# A nanobody against a YerC/YecD family TrpR-related protein

The surface covered by this nanobody combines a largely helical patch with a helix end and glycine-rich tail at the target's C-terminus. The target is a YerC/YecD family TrpR-related protein from Pseudomonadota, possibly a single domain of it.

Target sequence: MLADDLAEAIALLRNAGDARALLADLCTPAEVHSLAERWQVAKLLDAGAMTYREIHDATGVSTTTIVRVARFLRQENNGGYRMLLDRVGGKL

Starting nanobody: QVQLQESGGGLVQPGGSLRLSCAASGSEYRILVMGWYRQPPGKQREWVATILYDGTTFYADSVKGRFAISRDNAKNTVYLQMNDLKPEDTAVYYCNAHVRGRNSWGQGTQVTVSS

Co-folded model of the target and the binder:
Amino acid sequence: MLADDLAEAIALLRNAGDARALLADLCTPAEVHSLAERWQVAKLLDAGAMTYREIHDATGVSTTTIVRVARFLRQENNGGYRMLLDRVGGKL
Amino acid sequence: QVQLQESGGGLVQPGGSLRLSCAASGSEYRILVMGWYRQPPGKQREWVATILYDGTTFYADSVKGRFAISRDNAKNTVYLQMNDLKPEDTAVYYCNAHVRGRNSWGQGTQVTVSS
Repeated sequence: MLADDLAEAIALLRNAGDARALLADLCTPAEVHSLAERWQVAKLLDAGAMTYREIHDATGVSTTTIVRVARFLRQENNGGYRMLLDRVGGKL
Repeated sequence: QVQLQESGGGLVQPGGSLRLSCAASGSEYRILVMGWYRQPPGKQREWVATILYDGTTFYADSVKGRFAISRDNAKNTVYLQMNDLKPEDTAVYYCNAHVRGRNSWGQGTQVTVSS
């Protein structure tokens, strides 16, 4: 499947430089921005101390997007946000 | 368990400045998100400012331009520089840190802005 082939390719990235280069080629600037907003929102939602309105006011990200990120972080079983948040907040 | 210790509160005249500090200890993990909240007398707690591990900052509209949040990742310490203080900034200020799915809160430090 196309998505599985892409996932295998992404798994070959070694560092942030490789990831930045791939995103620049693969995505439009608007698409990269949208992905970056979702990631930022995921970090803020995981912290759990800001309301959706506060996140919207602070970031400018639509409430529709915030709700969707919250669903994928907390309710869906994909685990992508959880896995990466745990790695970024890894052991010192 | 992450433990948070606030300091730097006090009594100050309108227009004055204070610098709050909050040291986090006991975490084996990076603290991805730290922030400041406040509870004015007789009101509910409200968000003030947030800082991410990478230094990205966010502010409530009521403090934007007057307050500056910063952090020292090596010391797991977050700071809040409060300038041009107004009577409506009077509150107990709480430090918050998020680690591995859990939020920790400090005991709070009183800030009073009165002439």

All structures and outcomes here are computer predictions, not measurements of binding. Numbering runs sequentially along each chain and follows no antibody scheme.

In the starting model, the binder's CDR1 lies mainly along the target's tail, CDR2 and the framework cover the patch around target Leu44 and Ala58, and CDR3 reaches target Asp46, Ala47 and Asp86. Mutations are always in the binder, and each candidate is compared with its parent, the best design so far.

## Candidate 1

Q: What does Glu28Arg/Arg30Tyr do in CDR1?

A: The predicted effect is negative. Glu28 rests against target Lys91, so arginine here brings two positive charges together, a plausible cost. Tyr30 stays along the tail but lacks the hydrogen bond from Arg30 to the backbone of target Val88, and binder Leu32 loses touch with target Gly89. The starting design remains the parent.

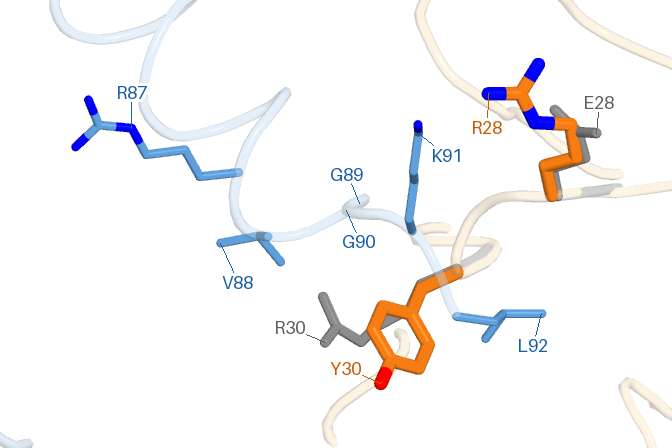
Glu28Arg/Arg30Tyr beside target Arg87 to Leu92, with old side chains in gray, new ones in orange and target residues in blue. These views use one predicted model apiece and draw its polar contacts as dashes; the description keeps to bonds found in a majority of the models.

## Candidate 2

Q: How does Leu52Tyr/Asn96Met fare?

A: It has a negative predicted effect and is not kept. In CDR2, Leu52 only grazes target Gln40, Lys43 and Leu44, whereas tyrosine lies against the latter two and hydrogen-bonds to their backbone. In CDR3, Met96 gives up a faint contact with target Ala49, and binder Arg100 loses its bond to the backbone of target Asp86. New hydrogen bonds alone do not guarantee a better design.

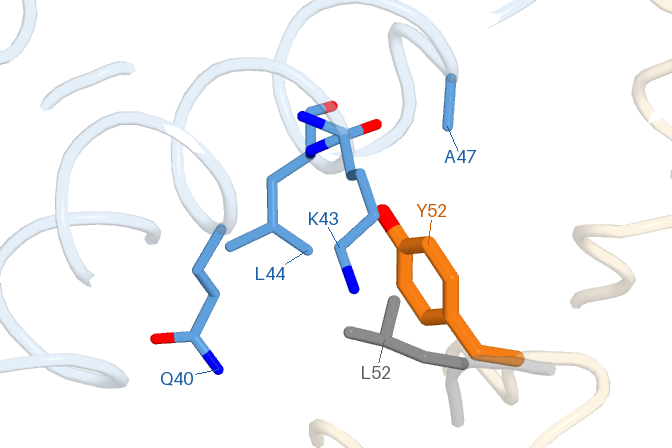
Leu52Tyr with target Gln40, Lys43, Leu44 and Ala47.

## Candidate 3

Q: What follows from Arg30Lys/Asn96Thr?

A: The predicted effect is neutral, and the parent stays. Lysine keeps the contacts with target Gly89 and Leu92 and the backbone pairing with Gly90, but drops the bond to Val88. Thr96 has no lasting contact with the target. This suggests that the Val88 bond is dispensable when position 30 remains long and positively charged.

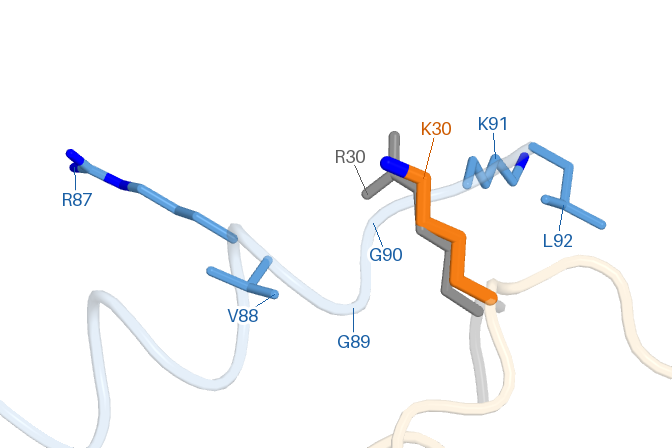
Arg30Lys alongside target Arg87 to Leu92.

## Candidate 4

Q: What happens with Tyr29Val/Arg30Tyr?

A: The pair is negative in its predicted effect and is dropped. In the parent, the Tyr29 ring spans target Gly89, Gly90 and Lys91. Glycines expose flat backbone that suits a ring, and valine would cover less of it. The model cannot place this candidate reliably, however, so its contacts are unknown.

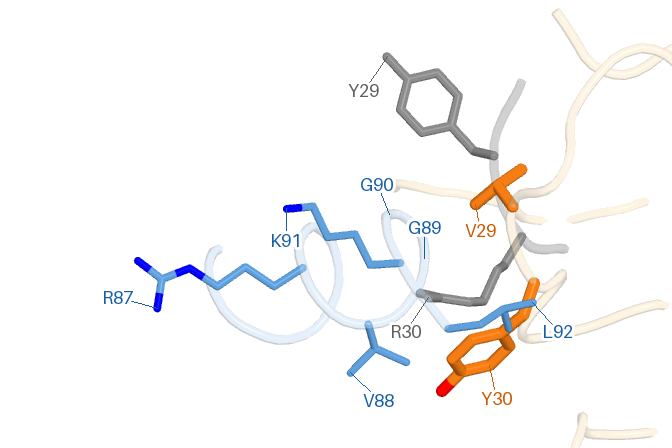
Tyr29Val/Arg30Tyr near target Arg87 to Leu92.

## Candidate 5

Q: Where does Arg100Tyr/Asn103His in CDR3 lead?

A: To a negative predicted effect, so the parent stands. Arg100 forms a salt bridge with target Asp86, and Asn103 hydrogen-bonds to the backbone of target Ala47. No dependable arrangement emerges for the candidate, but tyrosine cannot supply the charge for that bridge, which may contribute.

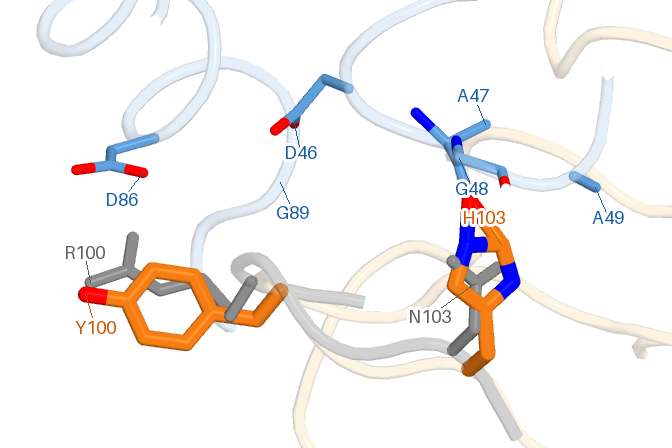
Arg100Tyr/Asn103His with target Asp46 to Ala49, Asp86 and Gly89.

## Candidate 6

Q: And if the mutations are Phe58His/Arg100Tyr?

A: The predicted effect is strongly negative, and neither is kept. Phe58, in CDR2, covers target Gln40, Leu44, Ala58 and Thr59. Histidine is probably too polar for this largely nonpolar patch, and the charge facing target Asp86 is removed as well. The binding geometry is too uncertain to check either idea.

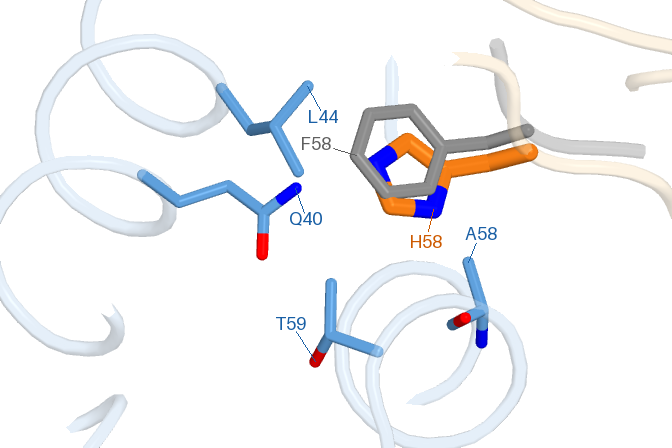
Phe58His with target Gln40, Leu44, Ala58 and Thr59.

## Candidate 7

Q: How does Leu32Phe/Phe58Val compare with the parent?

A: It is rejected, with a large negative predicted effect. Leu32, in CDR1, sits against target Leu85, Val88 and Gly89, where a ring might crowd the helix end. Valine at 58 may be too short to reach across to target Leu44. Both are inferences, since the model finds no convincing complex.

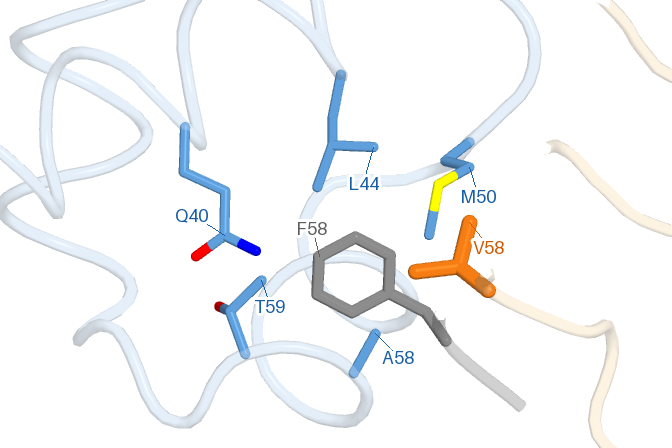
Phe58Val among target Gln40, Leu44, Met50, Ala58 and Thr59.

## Candidate 8

Q: What comes of Leu32Arg/Asp54Leu?

A: A strongly negative effect is predicted, leaving the parent in place. Arginine puts a charge where leucine met target Leu85 and Val88, while the CDR2 mutation removes an acid that brushes target Lys43. Either could be unfavorable, but the candidate's placement is unresolved.

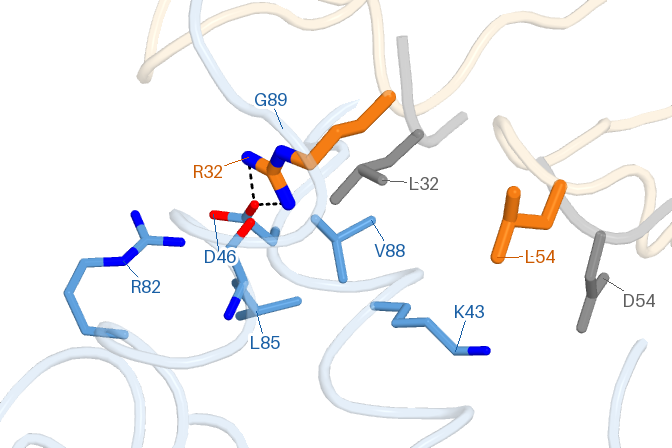
Leu32Arg/Asp54Leu with target Lys43, Asp46, Arg82, Leu85, Val88 and Gly89.

## Candidate 9

Q: What is the result of Leu52Tyr/Phe58Leu in CDR2?

A: The predicted effect is negative, and the pair is discarded. Both positions border target Gln40 and Leu44, with one side chain growing and the other shrinking. There are no trustworthy new contacts to explain the result. Tyr52 also appeared in candidate 2, but has not been tested alone.

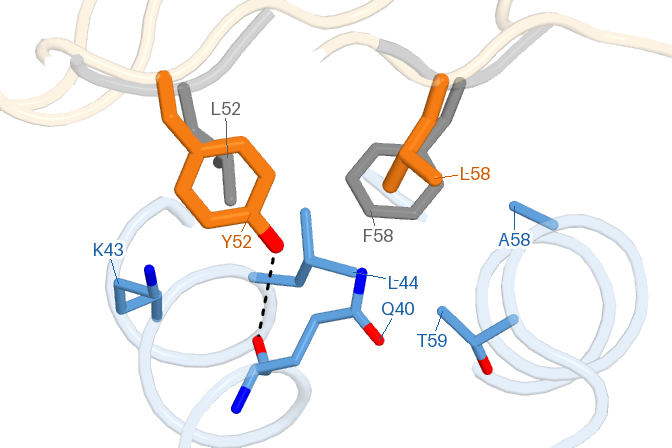
Leu52Tyr/Phe58Leu near target Gln40, Lys43, Leu44, Ala58 and Thr59.

## Candidate 10

Q: How does the interface respond to Tyr29Asp/Arg30Asn?

A: Negatively, according to the prediction, so nothing carries forward. Short polar residues replace the ring and long chain that lay along target Gly89 to Leu92. They would presumably cover less of the tail, although the model settles on no clear arrangement.

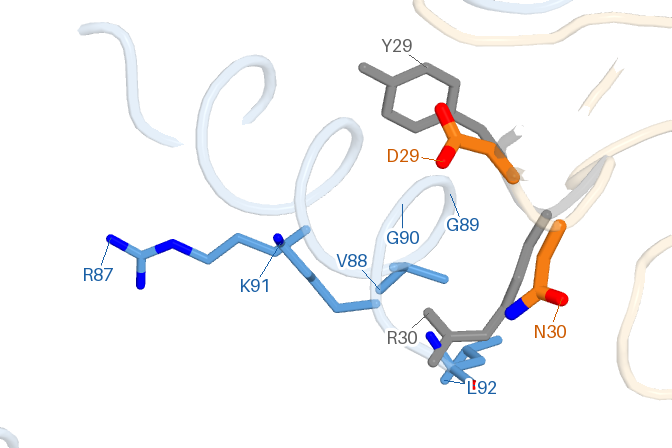
Tyr29Asp/Arg30Asn beside target Arg87 to Leu92.

## Candidate 11

Q: What about Tyr29Thr/Phe58Thr?

A: Here the predicted effect is negative and large, and the parent is retained. Small, partly polar threonines replace the rings on the target's tail and on its Leu44 patch. Losing nonpolar coverage at both sites is a reasonable explanation, with no reliable structure to confirm it.

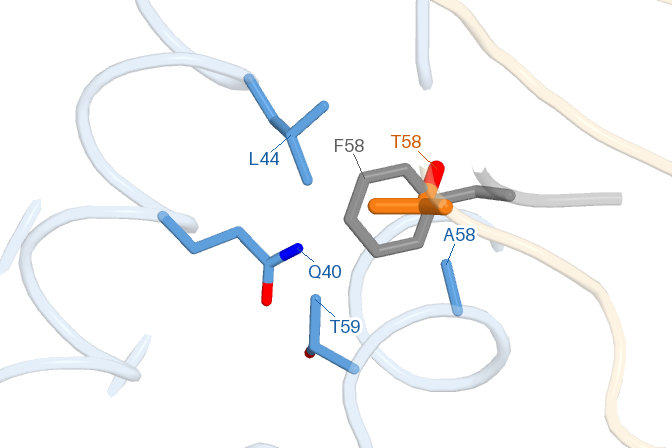
Phe58Thr facing target Gln40, Leu44, Ala58 and Thr59.

## Candidate 12

Q: What does Val33Leu/Arg100Glu bring?

A: It brings a negative predicted effect and is set aside. Val33, in CDR1, touches target Ala47, and leucine would need more room there. Glutamate at 100 would face target Asp86 with a like charge instead of an opposite one. The model leaves the docking uncertain, so the causes cannot be separated.

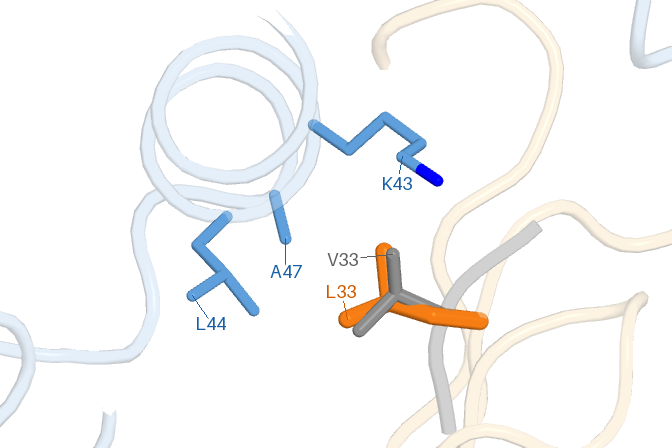
Val33Leu with target Lys43, Leu44 and Ala47.

## Candidate 13

Q: How does Leu32Arg/Asn96Leu turn out?

A: Its predicted effect is negative, and the starting design is still the parent. Asn96 had only a marginal contact with target Ala49 to lose, which casts suspicion on the charge introduced beside target Leu85 and Val88. As in candidate 8, no secure binding mode is found.

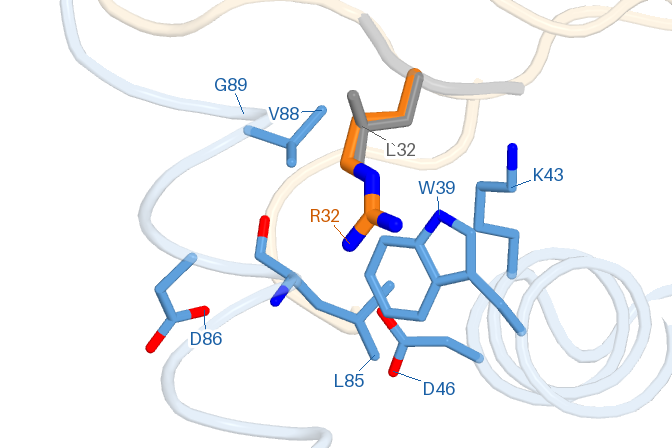
Leu32Arg laid onto the earlier design's pose, with target Trp39, Lys43, Asp46, Leu85, Asp86, Val88 and Gly89.

## Candidate 14

Q: What happens with Glu28Ile/Phe58Leu?

A: The predicted effect is positive, and this becomes the parent. Ile28 preserves the contact with target Lys91 and the backbone pairing with Leu92, perhaps suiting the lysine's hydrocarbon stem. Leu58 leaves target Gln40 but still covers Leu44, Ala58 and Thr59.

Elsewhere, binder Tyr29 loses target Gly89, and binder His98 loses a hydrogen bond to target Asp46, so the contacts do not explain the gain. Leu58 also featured in candidate 9, and neither mutation can be credited alone.

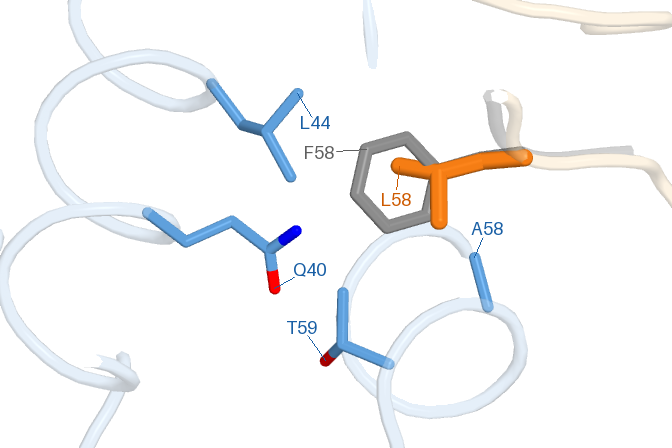
Phe58Leu with target Gln40, Leu44, Ala58 and Thr59.

## Candidate 15

Q: On this parent, what does Arg30Tyr/Leu58Ile do?

A: It is strongly negative in predicted effect and is not adopted. Like valine and threonine, isoleucine branches next to the backbone, a shape that may fit the target's Leu44 patch poorly. Tyr30 also removes the long, charged side chain along the tail, and the complex is too uncertain to divide the blame.

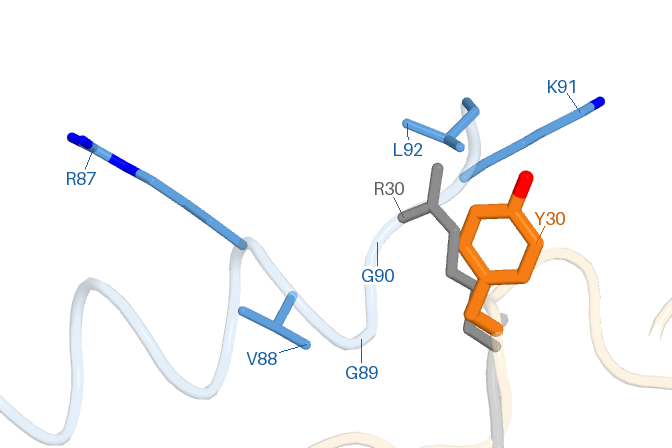
Arg30Tyr beside target Arg87 to Leu92.

## Candidate 16

Q: What follows from Arg30His/Leu52Val?

A: A negative effect is predicted, so candidate 14 remains the parent. His30 keeps only target Leu92, losing Gly89 and the bonds to Val88 and Gly90. Binder Ile28 and Tyr29 also let go of target Lys91 and Gly90, respectively. Val52 now meets target Lys43, and binder Tyr53 reaches Lys43 and Val88, but these gains apparently cannot offset the loosened tail.

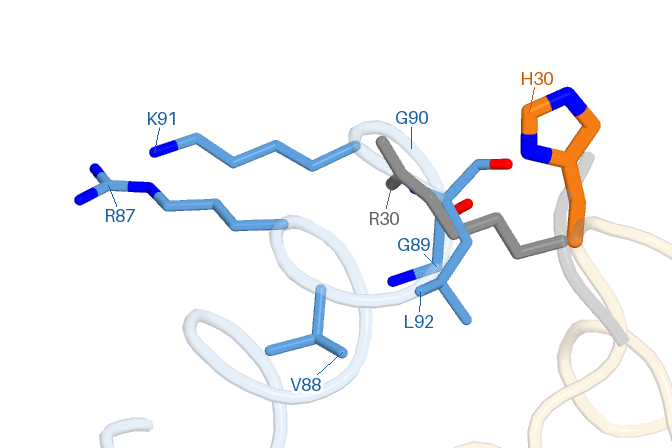
Arg30His alongside target Arg87 to Leu92.

## Candidate 17

Q: How does Arg30Ala/His98Phe fare?

A: The predicted effect is strongly negative, and the parent is unchanged. Ala30 keeps the tail contacts except the bond to target Val88. In CDR3, Phe98 still lies against target Asp46 and Ala47 but cannot hydrogen-bond to their backbone as histidine did.

Binder Leu32 trades target Val88 and Gly89 for Lys43, and binder Arg100 loses its bond to the Asp86 backbone. These shifts suggest a disturbed fit around the helix end.

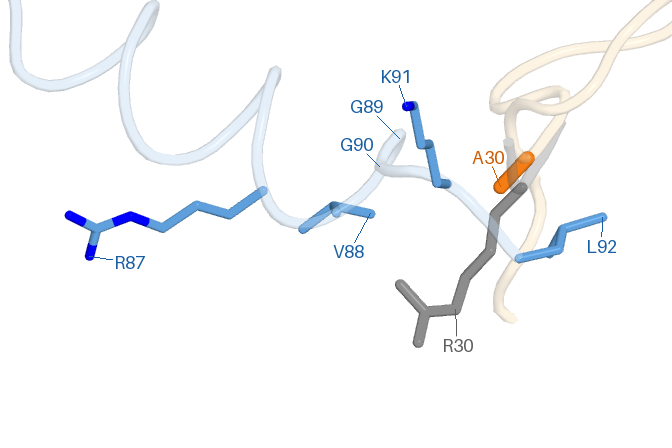
Arg30Ala near target Arg87 to Leu92.

## Candidate 18

Q: What comes of His98Gly/Asn103Val in CDR3?

A: This pair has a positive predicted effect and is kept. Gly98 gives up histidine's bonds to the backbone of target Asp46 and Ala47, and only skims Ala47. Val103 exchanges a hydrogen bond to Ala47 for close contact with Ala47 and Gly48.

Binder Tyr37 gains a bond to the backbone of target Met50, and binder Leu52 settles against target Lys43. Less bulk at 98 and a nonpolar residue at 103 may together let the surfaces fit more closely.

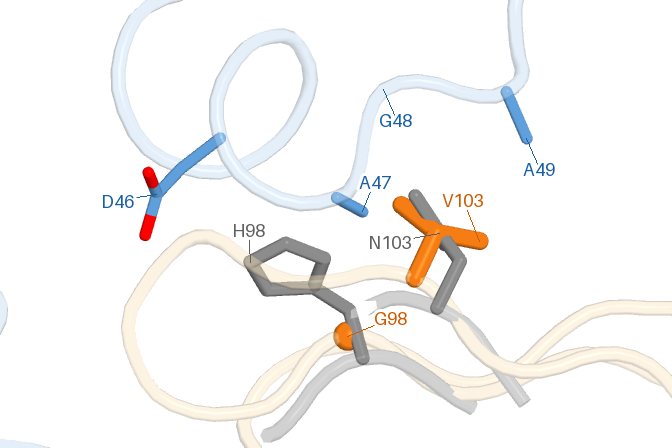
His98Gly/Asn103Val with target Asp46, Ala47, Gly48 and Ala49.

## The best design

Candidate 18 is the best overall, carrying Glu28Ile/Phe58Leu/His98Gly/Asn103Val. Its predicted effect relative to the start is strongly positive, although the modelled interface is only moderately confident.

Final nanobody: QVQLQESGGGLVQPGGSLRLSCAASGSIYRILVMGWYRQPPGKQREWVATILYDGTTLYADSVKGRFAISRDNAKNTVYLQMNDLKPEDTAVYYCNAGVRGRVSWGQGTQVTVSS

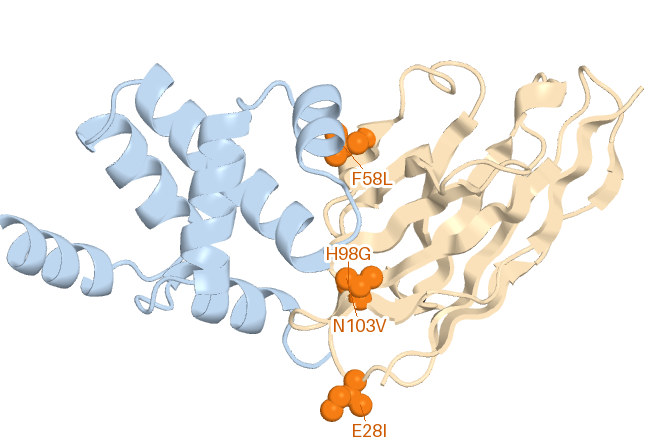
The whole final complex, with the target in pale blue, the binder in pale orange and side chains that differ from the start as orange spheres.

## What the predictions favor against this target

Along the target's tail, the predictions favor isoleucine at binder position 28, tyrosine at 29 and a long, positive side chain at 30, with backbone pairing to target Gly90 and Leu92. At the adjoining helix end, they favor binder Leu32 against target Val88 and binder Arg100 opposite target Asp86.

On the helical patch, nonpolar contact predominates. Binder Leu58 covers target Leu44 and Ala58, Leu52 meets target Lys43, and framework Trp47 covers target Met50, Glu54 and Ala58.

Around target Asp46 to Ala49, the favored combination is binder Gly98 with Val103. It is supported by binder Val33 on target Ala47, framework Tyr37 and Trp105 on target Ala49, and a hydrogen bond from the binder's Gly101 backbone to target Asp46.

Since every mutation came paired, the warnings are provisional. The predictions disfavor like charges facing target Lys91 or Asp86, and in the binder, small residues at 29, uncharged ones at 30, arginine or phenylalanine at 32, rings at 52 or phenylalanine at 98, and polar or beta-branched side chains at 58.